# Editing a nanobody against a Bacillus DUF1433 protein

Target, a DUF1433 domain-containing protein from Bacillus: MKEKSDQEKAEEFAEKMKPKIEERLHKKDIHHFIEKITFKKKVVISPMGYVTVDGYINDDAEKFYFSASLIHKSNEIGSMSYSPELSYRFKDWDKYKDEPKIKENYLNSLSKKEREQYLKDIGEKE

Starting nanobody, numbered sequentially along the chain: QVQLQESGGGLVQPGGSLRLSCAASGTIISINDMGWYRQAPGKERELVASITSSGSPLYAESVEGRFTISRDNVKNTLYLQMNSLKPEDTAMYYCRDDSDGSWGQGTQVTVSS

Predicted structure:
Amino acid sequence: MKEKSDQEKAEEFAEKMKPKIEERLHKKDIHHFIEKITFKKKVVISPMGYVTVDGYINDDAEKFYFSASLIHKSNEIGSMSYSPELSYRFKDWDKYKDEPKIKENYLNSLSKKEREQYLKDIGEKE
Amino acid sequence: QVQLQESGGGLVQPGGSLRLSCAASGTIISINDMGWYRQAPGKERELVASITSSGSPLYAESVEGRFTISRDNVKNTLYLQMNSLKPEDTAMYYCRDDSDGSWGQGTQVTVSS
């Protein structure tokens, strides 16, 4: 009987866990920004022994990328990491209504074109 | 030989700020993937932030919006700016060269009133 390598085991586990990662992403996606989730083929065993699965959103691997660290023992997502651009597409600005300058400061840090696109992505008008 | 030396840790009150530094020698950080990791007592070591050789940053959900990873290619130094610190950020923080697997020795961050 042929024994699987650590890499093969990690790839199988990652495939099993992709639906949970998608569920987590959609739960974060309060503005319905996600149109497509793409997982990268390469699965990495992290320095701490977790299985790491990388991916990106809406065909934009440069701006909207994420990483999931998966725990084999418990079949759980140990942590999620996001690019800054993706993180702000998940931002719940209603939680900051008592501190409106936080949102204003972020919007003012963007160029005019970036701000227009951002507001569109979160379903708002300038 | 690759050497990574962290500094900038310390004791700080909740809401405070710290800036961690990781001075590198024997490698050129501008062409490597680099990361900051942390380990709290009784917990496993976890990724805090990483930055690719092309400058693409990635942040753990738990530090989103509060921490910023950056590097200074002239000084060959990796940074982690930590703002709005919480007691949950208490940990030993490690610099890692993700391209070759080298670790620093760590710097302690303690957030306590």
């Amino acid at each position: 009987m042929k024994e699987k390598s650590d890499q093969e085991k990690a790839e199988e586990f990652a495939e099993k866990m992709k639906p949970k990662i998608e569920e987590r992403l959609h739960k974060k996606d309060i503005h319905h920004f996600i149109e497509k989730i793409t997982f990268k083929k390469k699965v990495v065993i992290s320095p701490m022994g977790y299985v790491t699965v990388d991916g990106y959103i809406n065909d934009d691997a440069e701006k909207f990328y994420f990483s999931a660290s998966l725990i084999h023992k418990s079949n759980e997502i140990g942590s999620m990491s996001y690019s800054p651009e993706l993180s702000y597409r998940f931002k719940d600005w209603d939680k900051y209504k008592d501190e409106p300058k936080i949102k204003e400061n972020y919007l003012n840090s963007l160029s005019k074109k970036e701000r227009e696109q951002y507001l569109k992505d979160i379903g708002e008008k300038e | 030989q690759v050497q990574l030396q962290e500094s900038g840790g310390g004791l700080v009150q909740p809401g405070g700020s710290l800036r961690l530094s990781c001075a590198a020698s024997g490698t050129i950080i501008s062409i490597n993937d680099m990361g900051w990791y942390r380990q709290a007592p009784g917990k496993e070591r976890e990724l805090v932030a990483s930055i690719t050789s092309s400058g693409s940053p990635l942040y753990a959900e738990s530090v989103e919006g509060r921490f910023t990873i950056s590097r200074d290619n002239v000084k060959n130094t990796l940074y982690l700016q930590m703002n709005s610190l919480k007691p949950e950020d208490t940990a030993m923080y490690y610099c890692r060269d993700d391209s070759d697997g080298s670790w620093g020795q760590g710097t302690q961050v303690t957030v306590s009133s």

Every structure and binding outcome here comes from computation, not experiment.

## 1. P57A and R96Y

The binder's P57, in CDR2, lies against target P84 and hydrogen-bonds through its backbone to Y65, while R96, in CDR3, rests on target P47. What do P57A and R96Y do together?

Predicted affinity is lower. The candidate has no reliable pose, and neither edit can be singled out.

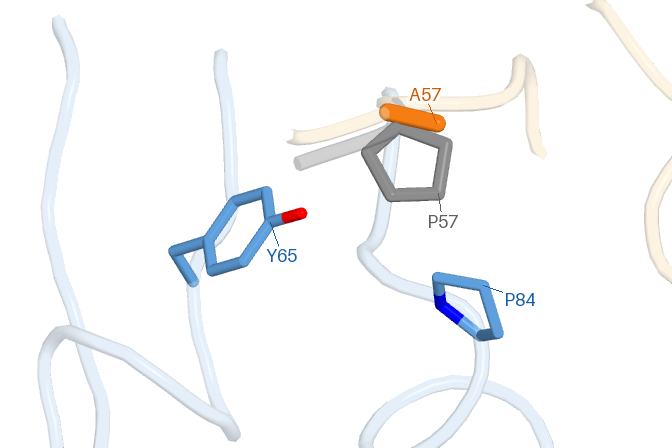
P57A beside target Y65 and P84, with the old side chain gray, the new one orange and target residues blue. The close-ups each come from a single predicted structure, whose polar contacts are dashed; only those that persist from model to model count as bonds in the text.

## 2. R96K

Can lysine, also positive, stand in for the arginine against target P47?

R96K lowers predicted affinity and leaves the binding mode uncertain. Charge alone apparently does not account for arginine's role here.

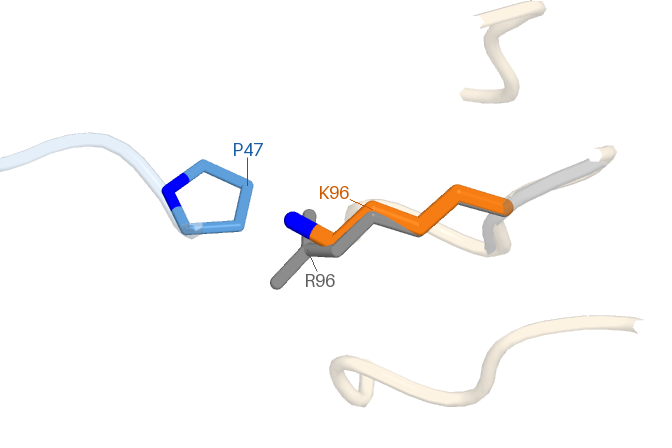
R96K near target P47, laid onto the earlier pose.

## 3. L58E and Y59R

In CDR2, L58 touches target Y65, F66, S81 and Y82, while Y59 pairs backbones with Y82 and leans on P84. How do the charges of L58E and Y59R fare?

Predicted affinity falls, with no dependable pose. Burying glutamate among aromatic residues may be costly, though either edit could be responsible.

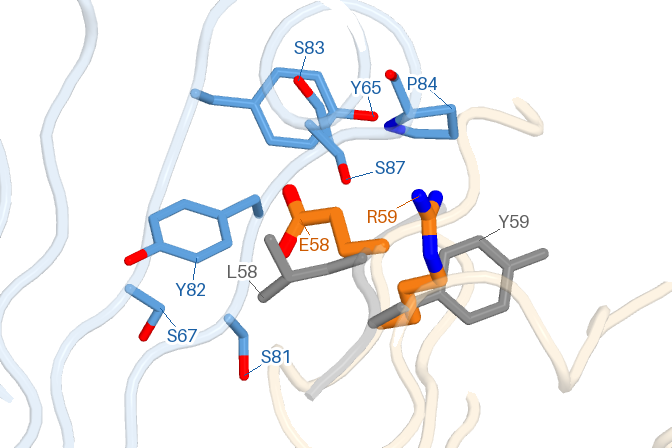
L58E and Y59R near target Y65, Y82 and P84, laid onto the earlier pose.

## 4. P57K, D98E and D100E

P57 meets target Y65 and P84, whereas the CDR3 aspartates make no lasting contact. What follows from P57K, D98E and D100E?

The result is lower predicted affinity. The binder cannot be placed with confidence, so contacts offer no explanation.

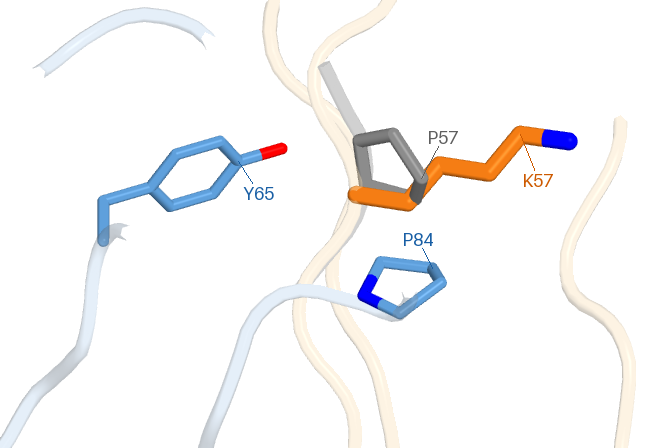
P57K beside target Y65 and P84.

## 5. S56D, Y59L and R96T

S56 in CDR2 touches target Y65, Y59 meets Y82 and P84, and R96 meets P47. What happens with S56D, Y59L and R96T?

Predicted affinity is lower and the pose unresolved, leaving the cause open.

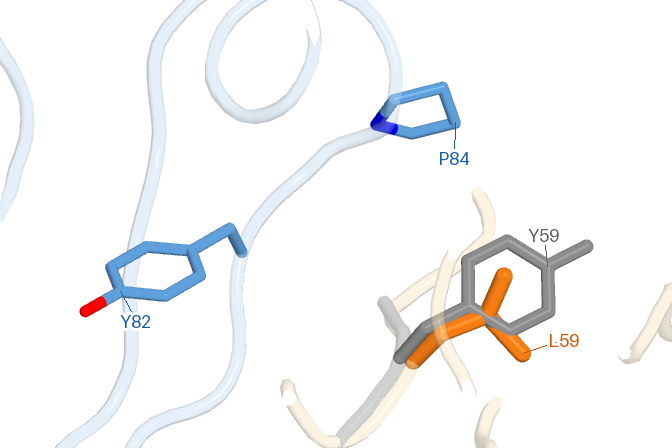
Y59L near target Y82 and P84, laid onto the earlier pose.

## 6. P57Y, L58Q and Y59F

Binder residues 57 to 59 run along the target surface around Y65, Y82 and P84. What comes of rewriting them as P57Y, L58Q and Y59F?

Predicted affinity drops, and no trustworthy pose emerges. Polar glutamine may suit the aromatic patch less than leucine, but that edit is not isolated.

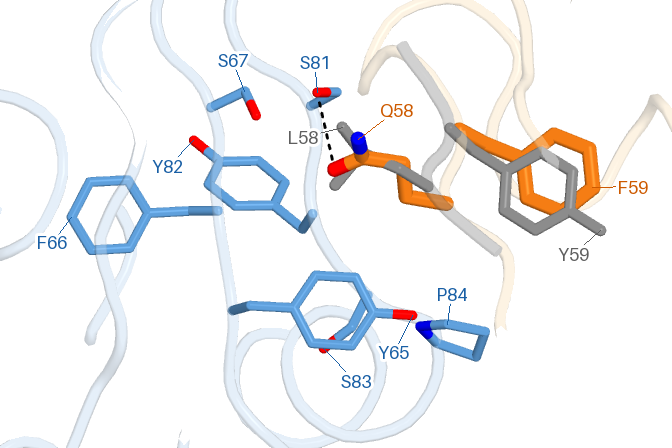
L58Q and Y59F near target Y65, F66, Y82 and P84.

## 7. Y59Q

Y59 bonds to target Y82 through its backbone and touches P84. What if Y59Q trades the ring for a flexible amide?

Predicted affinity is much higher, and this candidate becomes the baseline. Q59 keeps the backbone bond but leaves P84. The binder's E64 swaps a hydrogen bond to target S87 for a backbone bond to K91, while L58 loses target F66 and W103 loses target P47. These contacts hardly explain the gain; perhaps a slimmer side chain lets the binder settle better.

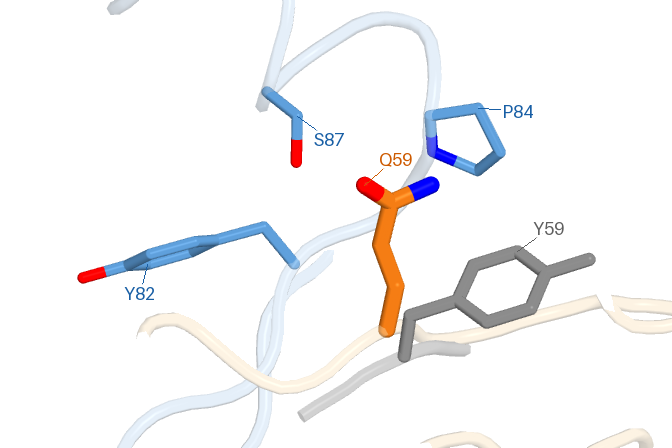
Y59Q beside target Y82, P84 and S87.

## 8. L58H

L58 now rests on target Y65, S81 and Y82. Does L58H, with its small polar ring, suit that patch?

Predicted affinity is far lower, with no reliable pose. The site probably prefers a more hydrophobic side chain.

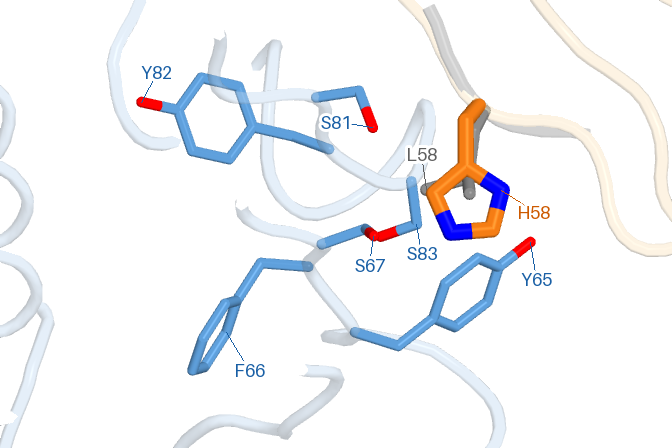
L58H near target Y65, F66, S81 and Y82.

## 9. S56T and L58V

S56 and L58 both touch target Y65. How do the beta-branched residues of S56T and L58V compare?

Predicted affinity falls sharply and the pose is uncertain. Valine may be too short to cover the patch, although threonine could also contribute.

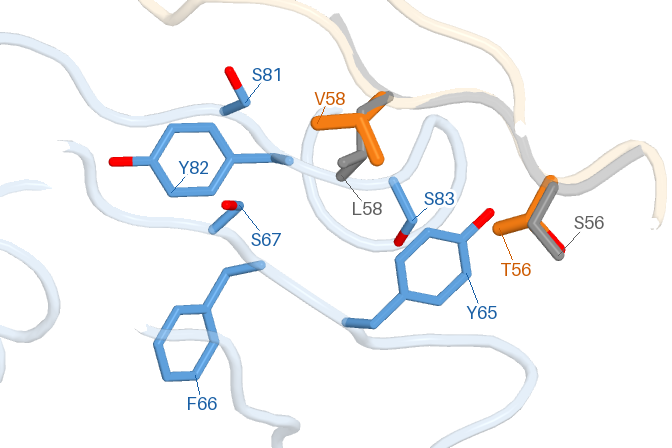
L58V and S56T near target Y65, S81 and Y82, laid onto the earlier pose.

## 10. S56R and L58F

With S56 still on target Y65, and L58 on Y65, S81 and Y82, what do the larger side chains of S56R and L58F bring?

They give higher predicted affinity, and both enter the baseline. R56 keeps Y65, forms a salt bridge with target E62 and hydrogen-bonds to the backbone of A61, despite the like charge of target K40 nearby. F58 covers target Y65, F66, S67 and S81. The binder's Q59 now touches target P84, while its E44 loses a hydrogen bond to target Y50. Charge pairing and aromatic packing may both help.

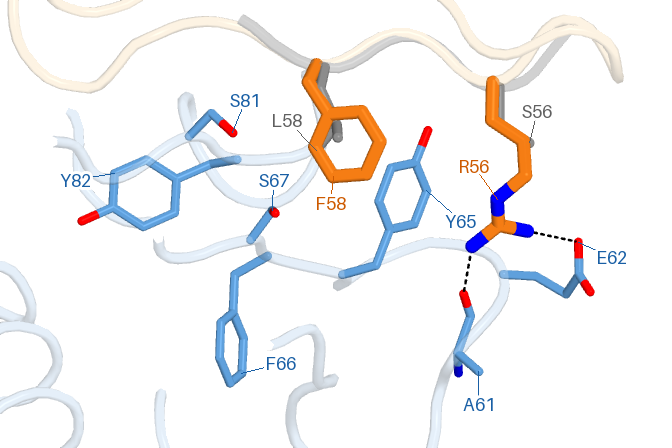
L58F and S56R near target A61, E62, Y65, F66 and S81.

## 11. R56Y and Q59H

R56 engages target A61, E62 and Y65; Q59 meets Y82 and P84 and, in this baseline, hydrogen-bonds to S87. Can R56Y and Q59H do those jobs?

Predicted affinity is much lower. The binder adopts a different pose in which neither new residue holds a steady contact. Losing the salt bridge and the S87 bond together may unseat CDR2.

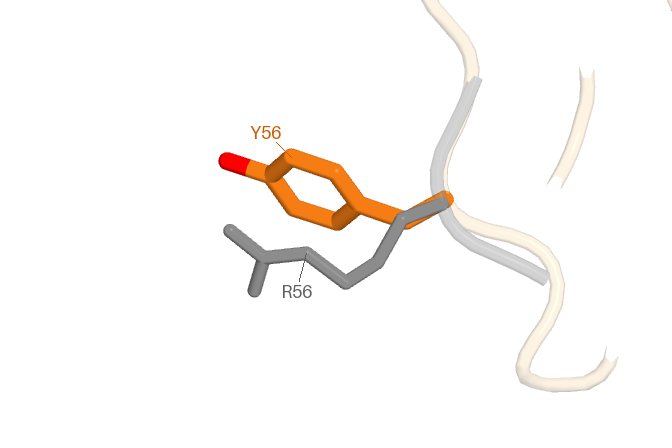
R56Y, with the old binder laid onto the new pose and no target residue close enough to draw.

## 12. Q59Y

Q59 sits against target Y82, P84 and S87. With its neighbours changed, what does restoring tyrosine through Q59Y do?

Predicted affinity drops steeply, and no convincing pose remains. Glutamine has now beaten tyrosine in two backgrounds, suggesting that a slim polar side chain fits better here.

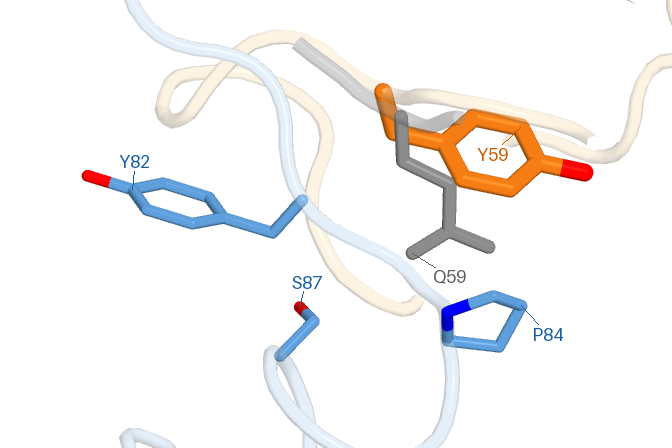
Q59Y beside target Y82, P84 and S87.

## 13. F58Y, R96Y and D98E

F58 covers target Y65, F66, S67 and S81. In CDR3, R96 only grazes target P47 and M48, and D98 grazes P47. What is the effect of F58Y, R96Y and D98E?

Predicted affinity rises, and all three edits are carried forward. Y58 extends its packing to target Y82, the binder's Y96 settles on target M48, and E98 stays marginal. Either tyrosine could be helping. R96Y also appeared in the first candidate, so its companions or background evidently matter.

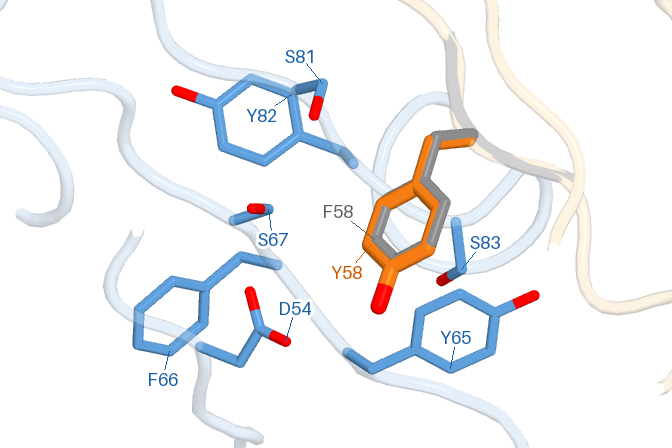
F58Y near target D54, Y65, F66, S67, S81 and Y82.

## 14. E98I

E98 only brushes target P47. Does the hydrophobic replacement E98I matter?

It does: predicted affinity is lower. I98 brushes P47 just as lightly, so the contacts do not explain the loss.

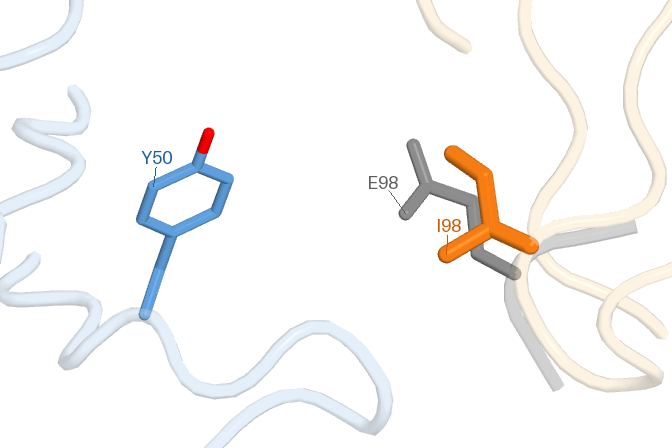
E98I near target Y50.

## 15. R56L, P57W and Q59F

R56 bonds to target A61 and E62, P57 meets Y65 and P84, and Q59 bonds to Y82 and S87. How does the hydrophobic set R56L, P57W and Q59F perform?

Predicted affinity is far lower. Packing on target Y65 and P84 survives, as do the backbone bonds to Y65 and Y82, but the links to A61, E62 and S87 vanish. In the framework, E64 loses a salt bridge to target K95 and G65 a backbone bond to Y88. New links from binder E44, R45 and E61 to target Y50, M48 and K28, respectively, apparently cannot compensate.

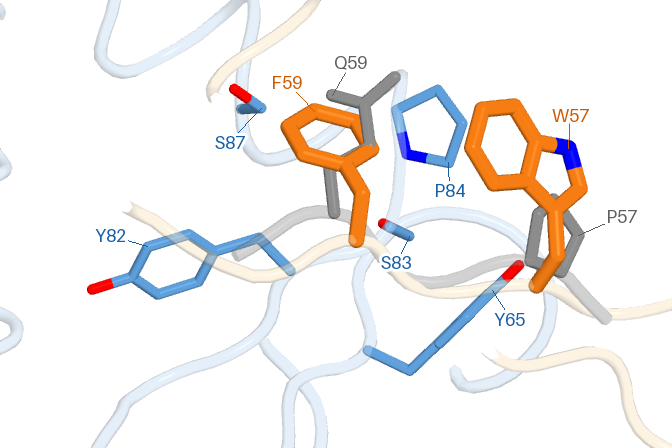
Q59F and P57W near target Y65, Y82, P84 and S87.

## 16. P57K and Y58G

P57 contacts target Y65 and P84, and Y58 spans Y65, F66, S67, S81 and Y82. What do P57K and Y58G change?

A large fall in predicted affinity follows. K57 preserves proline's contacts, but G58 only skims S81 and Y82, and the framework links to target K95 and Y88 disappear. The missing ring is the likelier cause, though both edits add backbone flexibility.

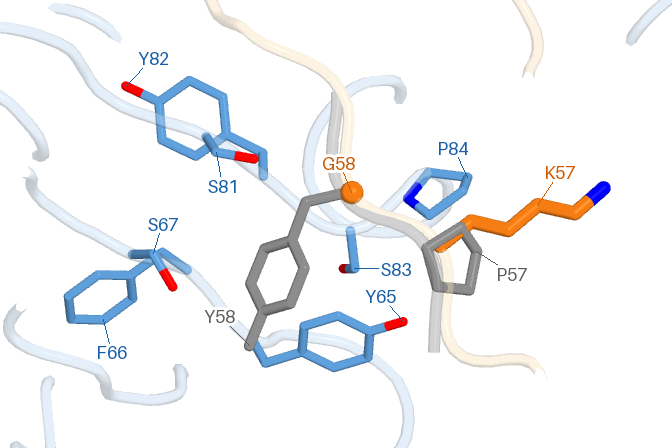
Y58G and P57K near target Y65, F66, S81, Y82 and P84.

## 17. Y96R and G101L

In CDR3, Y96 rests on target M48, and G101 has no lasting contact. What do Y96R and G101L yield?

Predicted affinity is lower. L101 reaches target P47, but R96 scarcely meets M48. The loss may reflect weaker methionine packing or the removal of a flexible glycine.

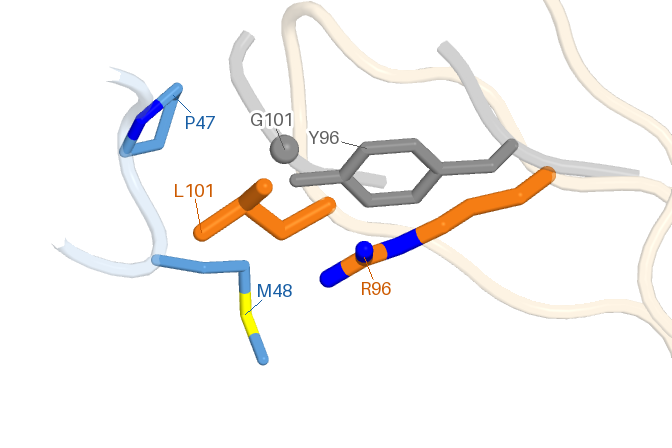
Y96R and G101L near target P47 and M48.

## What this target wants from a binder

The best design is candidate 13, carrying S56R, L58Y, Y59Q, R96Y and D98E. Its modelled interface is confident, and its predicted affinity is much higher than the starting design's.

Final sequence: QVQLQESGGGLVQPGGSLRLSCAASGTIISINDMGWYRQAPGKERELVASITSSGRPYQAESVEGRFTISRDNVKNTLYLQMNSLKPEDTAMYYCYDESDGSWGQGTQVTVSS

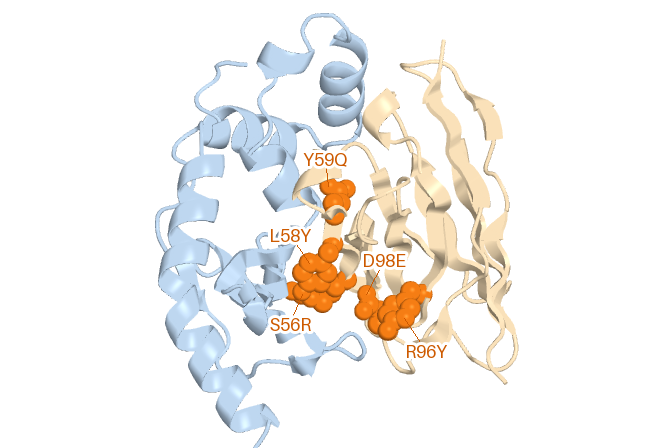
The final complex, with the target pale blue, the binder pale orange and side chains that differ from the start as orange spheres.

The predictions favor an interface built around CDR2: arginine at 56 to reach target E62 and A61, a large aromatic at 58 to cover the patch around Y65 and Y82, and glutamine at 59 beside P84 and S87. Proline stays at 57, although it was never replaced alone.

The binder's framework also contributes, with E61 pairing with target R24 and M80, E64 with K91, K95 and Y96, and G65 with Y88. The binder's Y37, Y96 and W103 gather around target M48, which suggests that aromatics suit that spot.

The predictions argue against histidine at 58, tyrosine at 59 and isoleucine at 98. Less directly, because those edits came in groups, they disfavor small or charged residues at 58 and replacing the polar side chains at 56 and 59 with hydrophobic ones.